User: What is the target?

Advisor: An antitoxin VbhA domain-containing protein from Zetaproteobacteria, possibly just one domain of it.

User: Here are the sequences.

Target: MSFSDSPYDSPQAWYAAAIARETMLAVEEIRRRQLLADAHNAANNIRDPEVLSDQRLYIHGYMELEEYQSYLFSKYSKG

Starting antibody Fv: VH: EVQLQQSGPELVKPGASVKMSCKASGYDFTSYFMHWVKQKPGQGLEWIGFINPKKGDTKYNEKFKGKATLTSDKSSSTAYMELSSLTSKDSAVYYCAREFIFIFAIAYWGQGTTLTVSS VL: DVLMTQTPLSLPVSLGDQASISCRSSQSSGNDNSNKALEWYLQKPGQSPKLLIYKASNRASGVPDRFSGSGSGTDFTLKISRVEAEDLGVYYCFQFSKNSATFGGGTKLEIK

Co-folded model of the target and the binder:
Amino acid sequence: MSFSDSPYDSPQAWYAAAIARETMLAVEEIRRRQLLADAHNAANNIRDPEVLSDQRLYIHGYMELEEYQSYLFSKYSKG
Amino acid sequence: EVQLQQSGPELVKPGASVKMSCKASGYDFTSYFMHWVKQKPGQGLEWIGFINPKKGDTKYNEKFKGKATLTSDKSSSTAYMELSSLTSKDSAVYYCAREFIFIFAIAYWGQGTTLTVSS
Amino acid sequence: DVLMTQTPLSLPVSLGDQASISCRSSQSSGNDNSNKALEWYLQKPGQSPKLLIYKASNRASGVPDRFSGSGSGTDFTLKISRVEAEDLGVYYCFQFSKNSATFGGGTKLEIK
Repeated sequence: MSFSDSPYDSPQAWYAAAIARETMLAVEEIRRRQLLADAHNAANNIRDPEVLSDQRLYIHGYMELEEYQSYLFSKYSKG
Repeated sequence: EVQLQQSGPELVKPGASVKMSCKASGYDFTSYFMHWVKQKPGQGLEWIGFINPKKGDTKYNEKFKGKATLTSDKSSSTAYMELSSLTSKDSAVYYCAREFIFIFAIAYWGQGTTLTVSS
Repeated sequence: DVLMTQTPLSLPVSLGDQASISCRSSQSSGNDNSNKALEWYLQKPGQSPKLLIYKASNRASGVPDRFSGSGSGTDFTLKISRVEAEDLGVYYCFQFSKNSATFGGGTKLEIK
């Protein structure tokens, strides 16, 4: 998925579509992603509640990392 | 610890090309976009573009299309930028910089590579 | 795409002063999510840039609370409540757009 492409009309629509997906992520991988996010949040002082809420998309396997980064770009870029 | 180690300074003649490197360590190289930024002496920052090391796809500032080529090598965790048809206007410090995964920002910067194009 | 205009270009201060730096985006946000999507970076002399503020007002790691960011849409401000010697350098605002990414022209914070 390219940096500027979004398959959805809005970040809200993208989020809604993602959380509706059937995820097959193993509990151990969810834990690993949660630990990664916790370490990044602590190391970089990430405390914004909206940012933390969006991290669930990757942590729980609704999105893989590339899609998650594209989602954030779509959400936060002008235009 | 995330580290971006850039290649050493380059002194080149006009008309040549140069390829500089950015070796990443302390994280999964293919999981993050790598950005490149230009800074002329005593001037501000200009975004050049990024590469997705997992798929190799790129996006360029229009100003740098045809000038810069971004590549990467997964096996060595190294991103590259090649600048072609060099002129004195290309003399600058060039930074590689990694994107965050949990906020949309550029947080980890290399030390910069100084390019001098002298006649 | 987006042009980022910073003022002032140079900001001489005495240590302990308050400093205020403005960034104006040429493009309205157009949506709620991107209206606060503005970063601030500091480049100290001889160093690479470092992230200070993300999402207009959130301080990055190691950034003291004397730094505060505010604004949304087209007008953003970075304030330093009590300038210290370590704060000297050039401050850049930054935004992504769909087709590019843009730094502001920079504001040099220097001792009077």

Where is the site?

Advisor: It spans helices bearing L36, H40, L65, E66 and F73, and loops around D48 and K78. Numbering is sequential along each chain. Binder residues carry VH or VL; the rest are the target's. Every structure here, and every gain, loss or tie, is a computational estimate rather than a measurement. Each mutant is compared with the template, the best design so far.

User: VH Y32 grazes Q69. Classify VH Y32H as likely affinity-enhancing, affinity-reducing or neutral.

Advisor: Affinity-enhancing, by a large predicted margin, so it becomes the template. Histidine only brushes L65 and Q69, but the VH I101 backbone gains a hydrogen bond to Q69. The smaller ring may let CDR-H3 settle differently.

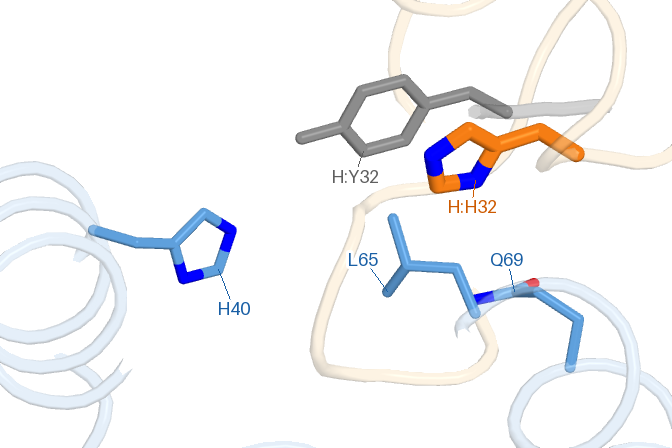
VH Y32H near H40, L65 and Q69, with the old side chain gray, the new one orange and target residues blue. Each close-up shows one of several predicted models, with close polar atoms joined by dashes; the description keeps to bonds found in a majority of the models.

User: VH D57 packs on F3 and hydrogen-bonds to its backbone; VH F100 rests on N44. Choose a label for VH D57Y + VH F100T: beneficial, detrimental or neutral.

Advisor: Detrimental, as predicted. Both new residues only skim their partners, and the hydrogen bond goes. Either loss could be responsible.

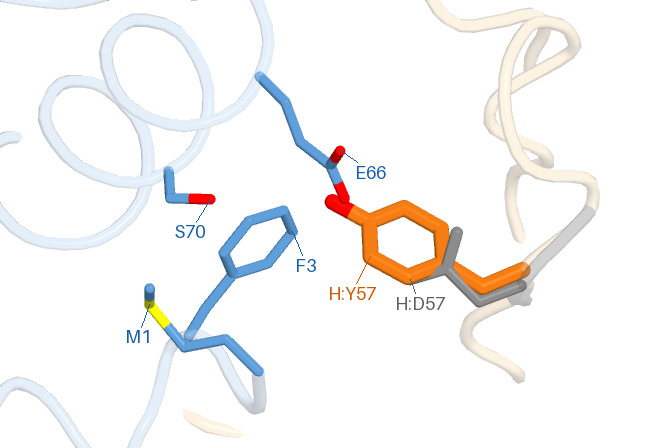
VH D57Y with M1, F3, E66 and S70, the old binder overlaid on the new pose.

User: VH F104 lies against L72, F73 and Y76, and VL S29 against K78. Any predicted benefit from VH F104I + VL S29A?

Advisor: None; it's a modelled liability. Isoleucine keeps the same neighbors, while alanine hardly reaches K78. A branched chain may fit this largely aromatic patch less well, though neither swap is isolated.

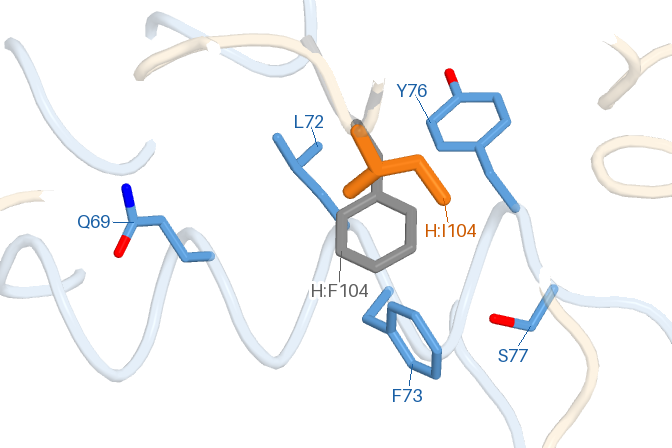
VH F104I with Q69, L72, F73, Y76 and S77.

User: VH F33 contacts F3, Q69 and S70; VH T58 grazes F3. Should VH F33T + VH T58G improve binding, or be a liability?

Advisor: It's a predicted liability. Threonine keeps only F3, and glycine has no steady contact. Losing the ring probably uncovers the helix, and glycine may loosen CDR-H2.

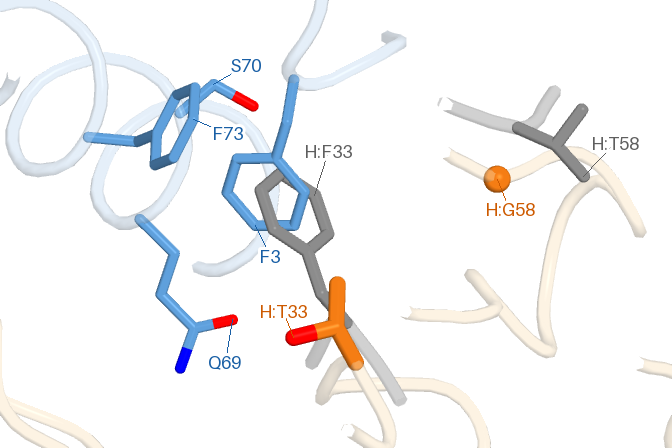
VH F33T + VH T58G with F3, Q69, S70 and F73.

User: VL N58 brushes D48. VL F96 packs on F73 and S77 and shares a backbone hydrogen bond with K78. How would you classify VL N58Q + VL F96P?

Advisor: Affinity-reducing in the model. Glutamine stays marginal. Proline keeps S77 and the backbone bond but gives up F73, a possible cost.

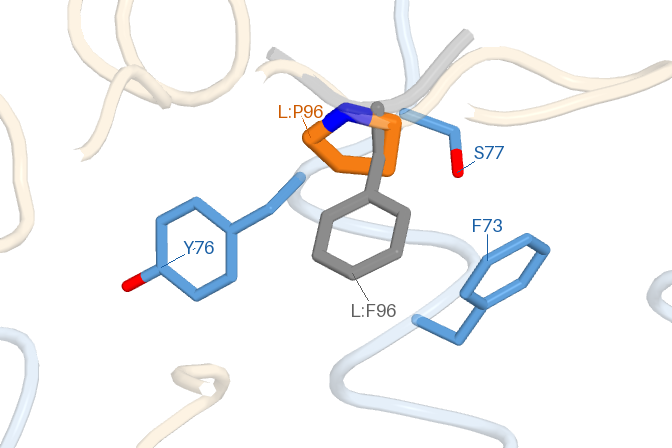
VL F96P with F73, Y76 and S77.

User: Back to VH F33, on F3, Q69 and S70. Which label fits VH F33W?

Advisor: Neutral, by prediction, so the template stands. Tryptophan adds F73, but VH N52 stops packing on E66. The larger ring seems to trade contacts.

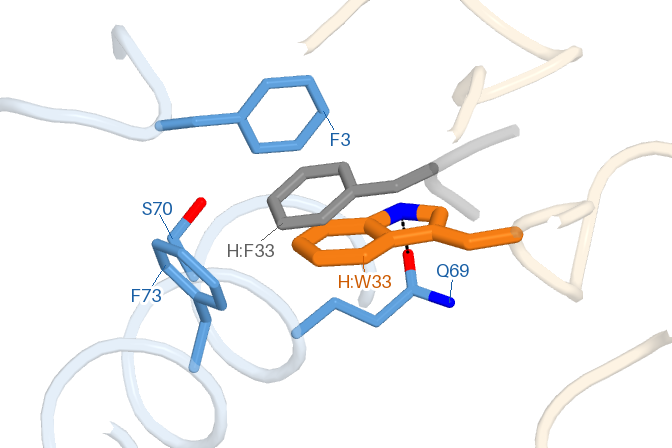
VH F33W with F3, Q69, S70 and F73.

User: VH D57 holds F3, VL F96 contacts F73, S77 and K78, and VL S97 touches K78. Any benefit from VH D57W + VL F96S + VL S97T?

Advisor: No predicted benefit or harm, so none is kept. Tryptophan covers M1 and F3, serine hydrogen-bonds to S77, and threonine stays on K78. Serine loses F73 while VH F33 picks it up, perhaps compensating.

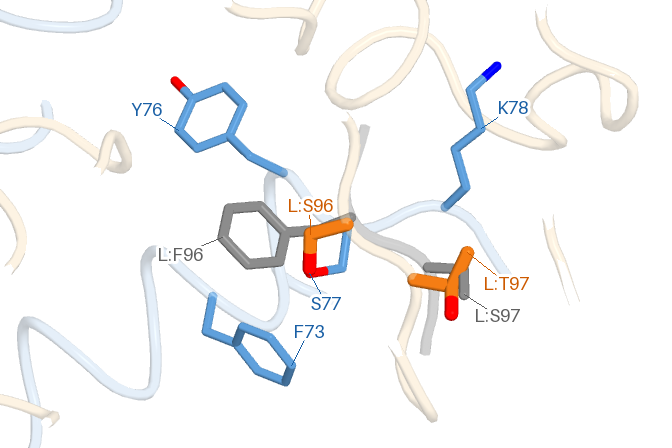
VL F96S + VL S97T with F73, Y76, S77 and K78.

User: VH K54 leans on E66. VL K55 packs on D48 and Y76 and forms salt bridges with D48 and E50. Does VH K54Y + VL K55V help or hurt?

Advisor: It's predicted to hurt badly. No reliable pose emerges, so new contacts can't be read. Removing two positive charges that face acidic residues is a plausible cause.

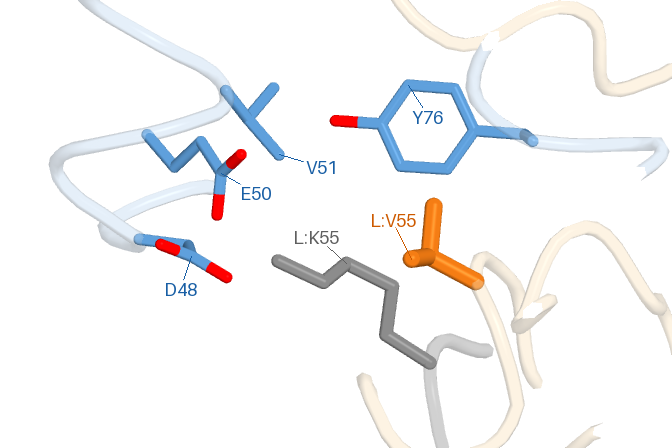
VL K55V with D48, E50, V51 and Y76.

User: VH F100 rests on N44, and VL S28 skims K78. Classify VH F100S + VL S28N.

Advisor: Strongly affinity-reducing, as computed. Serine leaves N44 and just brushes H40; asparagine remains marginal. Both mutants that shrink VH F100 fare worse, suggesting its bulk matters, though each carries another swap.

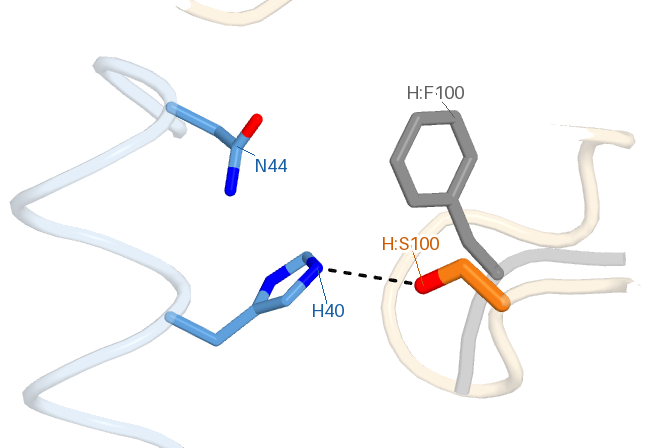
VH F100S with H40 and N44.

User: VH N52 packs on F3 and E66 and hydrogen-bonds to E66. VH D57 bonds to the F3 backbone. Your label for VH N52R + VH D57S?

Advisor: Beneficial in the prediction, and both enter the template. Arginine forms a salt bridge with E66 and a hydrogen bond to S70; serine still touches F3, without the bond. Adding positive charge and removing negative charge near E66 may both help.

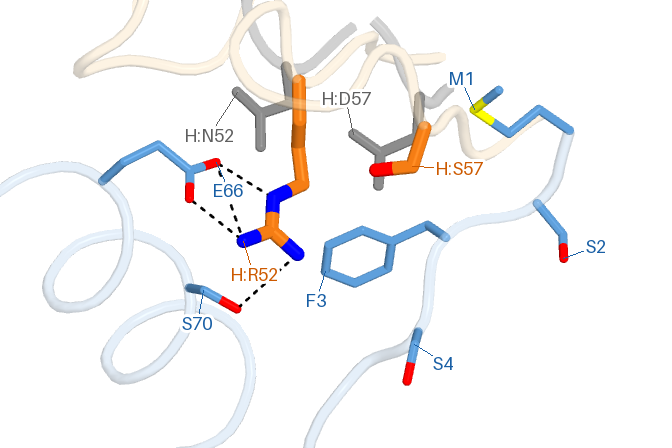
VH N52R + VH D57S with M1, S2, F3, S4, E66 and S70.

User: VH S31 touches L65, and VH I103 sits on V51. Any gain from VH S31T + VH I103P?

Advisor: None; the predicted loss is large. Threonine keeps L65 and adds a backbone bond to Q69, while proline leaves V51 and only grazes Y76. Proline is the likelier cause, since it may also distort CDR-H3.

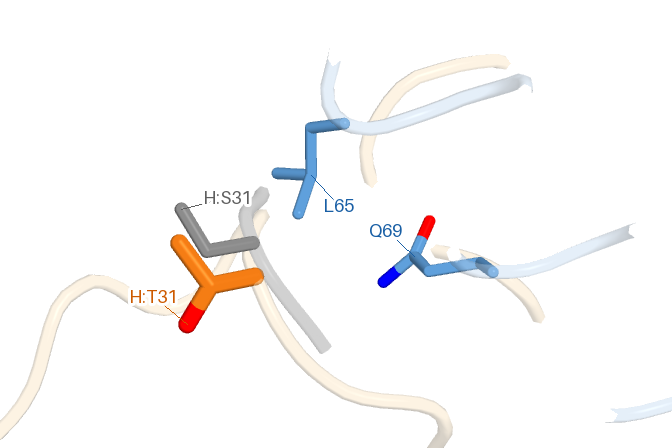
VH S31T with L65 and Q69, the old binder overlaid on the new pose.

User: VH R52 pairs with E66 and bonds to S70. VH K59 packs on F3 and F73 and forms a salt bridge with D5. Is VH R52Q + VH K59A an improvement or a liability?

Advisor: A large predicted liability. Glutamine merely packs on F3, and alanine scarcely reaches M1. Both salt bridges vanish, again suggesting that this acidic surface favors positive partners.

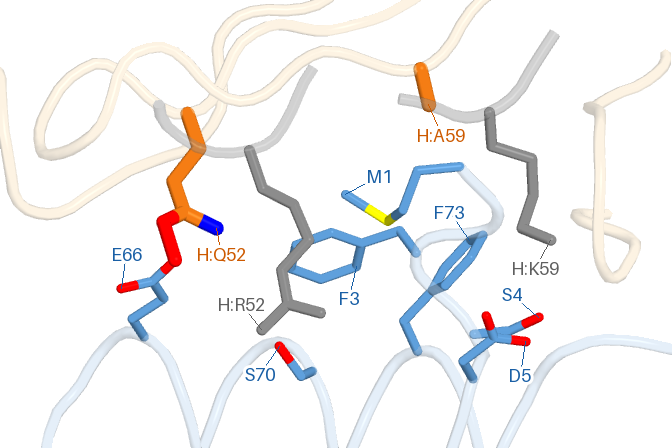
VH R52Q + VH K59A with M1, F3, S4, D5, E66, S70 and F73.

User: VH F104 now contacts Q69, L72 and F73. What class is VH F104L?

Advisor: Affinity-reducing, the model says. Leucine keeps F73 and gains Y76 but loses Q69 and L72. In this template it apparently fills the patch less well.

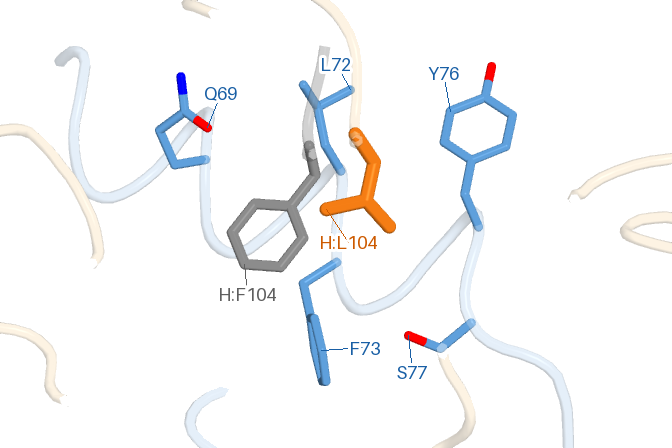
VH F104L with Q69, L72, F73, Y76 and S77.

User: VH S31 touches L65, VH E99 touches Q69, and VH F104 contacts Q69, L72 and F73. Pick a label for VH S31D + VH E99P + VH F104L.

Advisor: Predicted beneficial; all three join the template. Aspartate keeps L65, proline grazes Q69, and leucine reaches L72, F73 and Y76. The VH I101 backbone also bonds to H40. Since leucine alone is unfavorable, its companions presumably matter, perhaps through proline shaping CDR-H3.

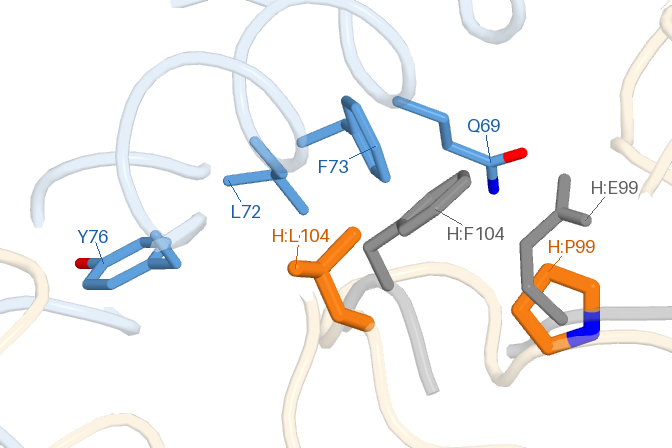
VH F104L + VH E99P with Q69, L72, F73 and Y76.

User: In this template VH F33 packs on S70. Any benefit from VH F33W here?

Advisor: Neither benefit nor harm is expected, and it isn't kept. Tryptophan adds F73 and a hydrogen bond to E66, but VH F50 loses F73 and VH L104 loses L72. It looks like another even trade.

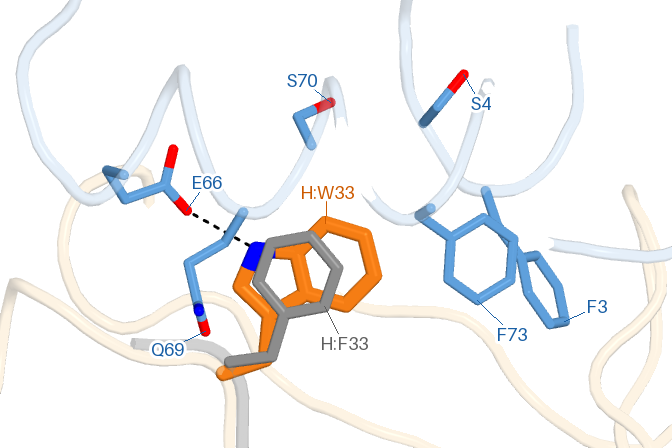
VH F33W with F3, S4, E66, Q69, S70 and F73.

User: VH I101 packs on H40, and its backbone bonds to H40 and Q69. VL F96 contacts F73, S77 and K78. Does VH I101L + VL F96Y improve binding or weaken it?

Advisor: It improves predicted binding and becomes the template. Leucine loses the H40 bond but packs across L36, H40 and L65, while tyrosine preserves the old contacts. Broader hydrophobic contact may explain the gain, though either swap could contribute.

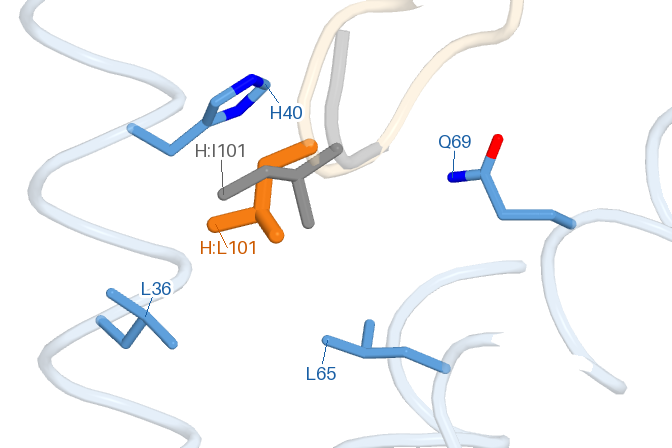
VH I101L with L36, H40, L65 and Q69.

User: Which design is best overall?

Advisor: That last mutant, predicted to bind far better than the start. It carries VH S31D + VH Y32H + VH N52R + VH D57S + VH E99P + VH I101L + VH F104L + VL F96Y.

Final sequences: VH: EVQLQQSGPELVKPGASVKMSCKASGYDFTDHFMHWVKQKPGQGLEWIGFIRPKKGSTKYNEKFKGKATLTSDKSSSTAYMELSSLTSKDSAVYYCARPFLFILAIAYWGQGTTLTVSS VL: DVLMTQTPLSLPVSLGDQASISCRSSQSSGNDNSNKALEWYLQKPGQSPKLLIYKASNRASGVPDRFSGSGSGTDFTLKISRVEAEDLGVYYCFQYSKNSATFGGGTKLEIK

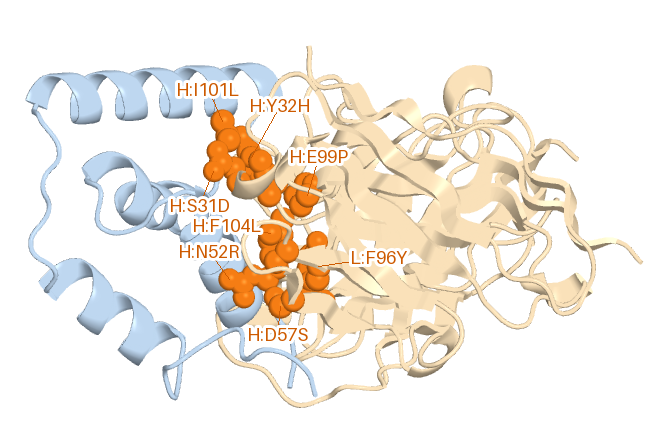
The whole final complex, target pale blue and binder pale orange, with side chains changed from the start as orange spheres.

User: What does this target want from a binder?

Advisor: The predictions favor a hydrophobic CDR-H3: VH F100 on N44, VH L101 across L36, H40 and L65, and VH I103 on I46. VH F102, never varied, nestles among L36, A37, H40, Q55, Y58, L65 and Y68. VH 104 covers L72 and F73, with leucine favored only alongside VH D31 and VH P99.

Around that core, they favor histidine over tyrosine at VH 32, an aromatic at VH 33, and positive side chains facing acids: VH R52 and VH K54 at E66, and VL K55 at D48. VL Y96 packs on F73, while light-chain backbone bonds hold K78 and G79.

They disfavor small residues at VH 33 or VH 100, proline at VH 103 or VL 96, and stripping those positive charges or VH K59. These warnings come from combined swaps, so each position's share remains uncertain.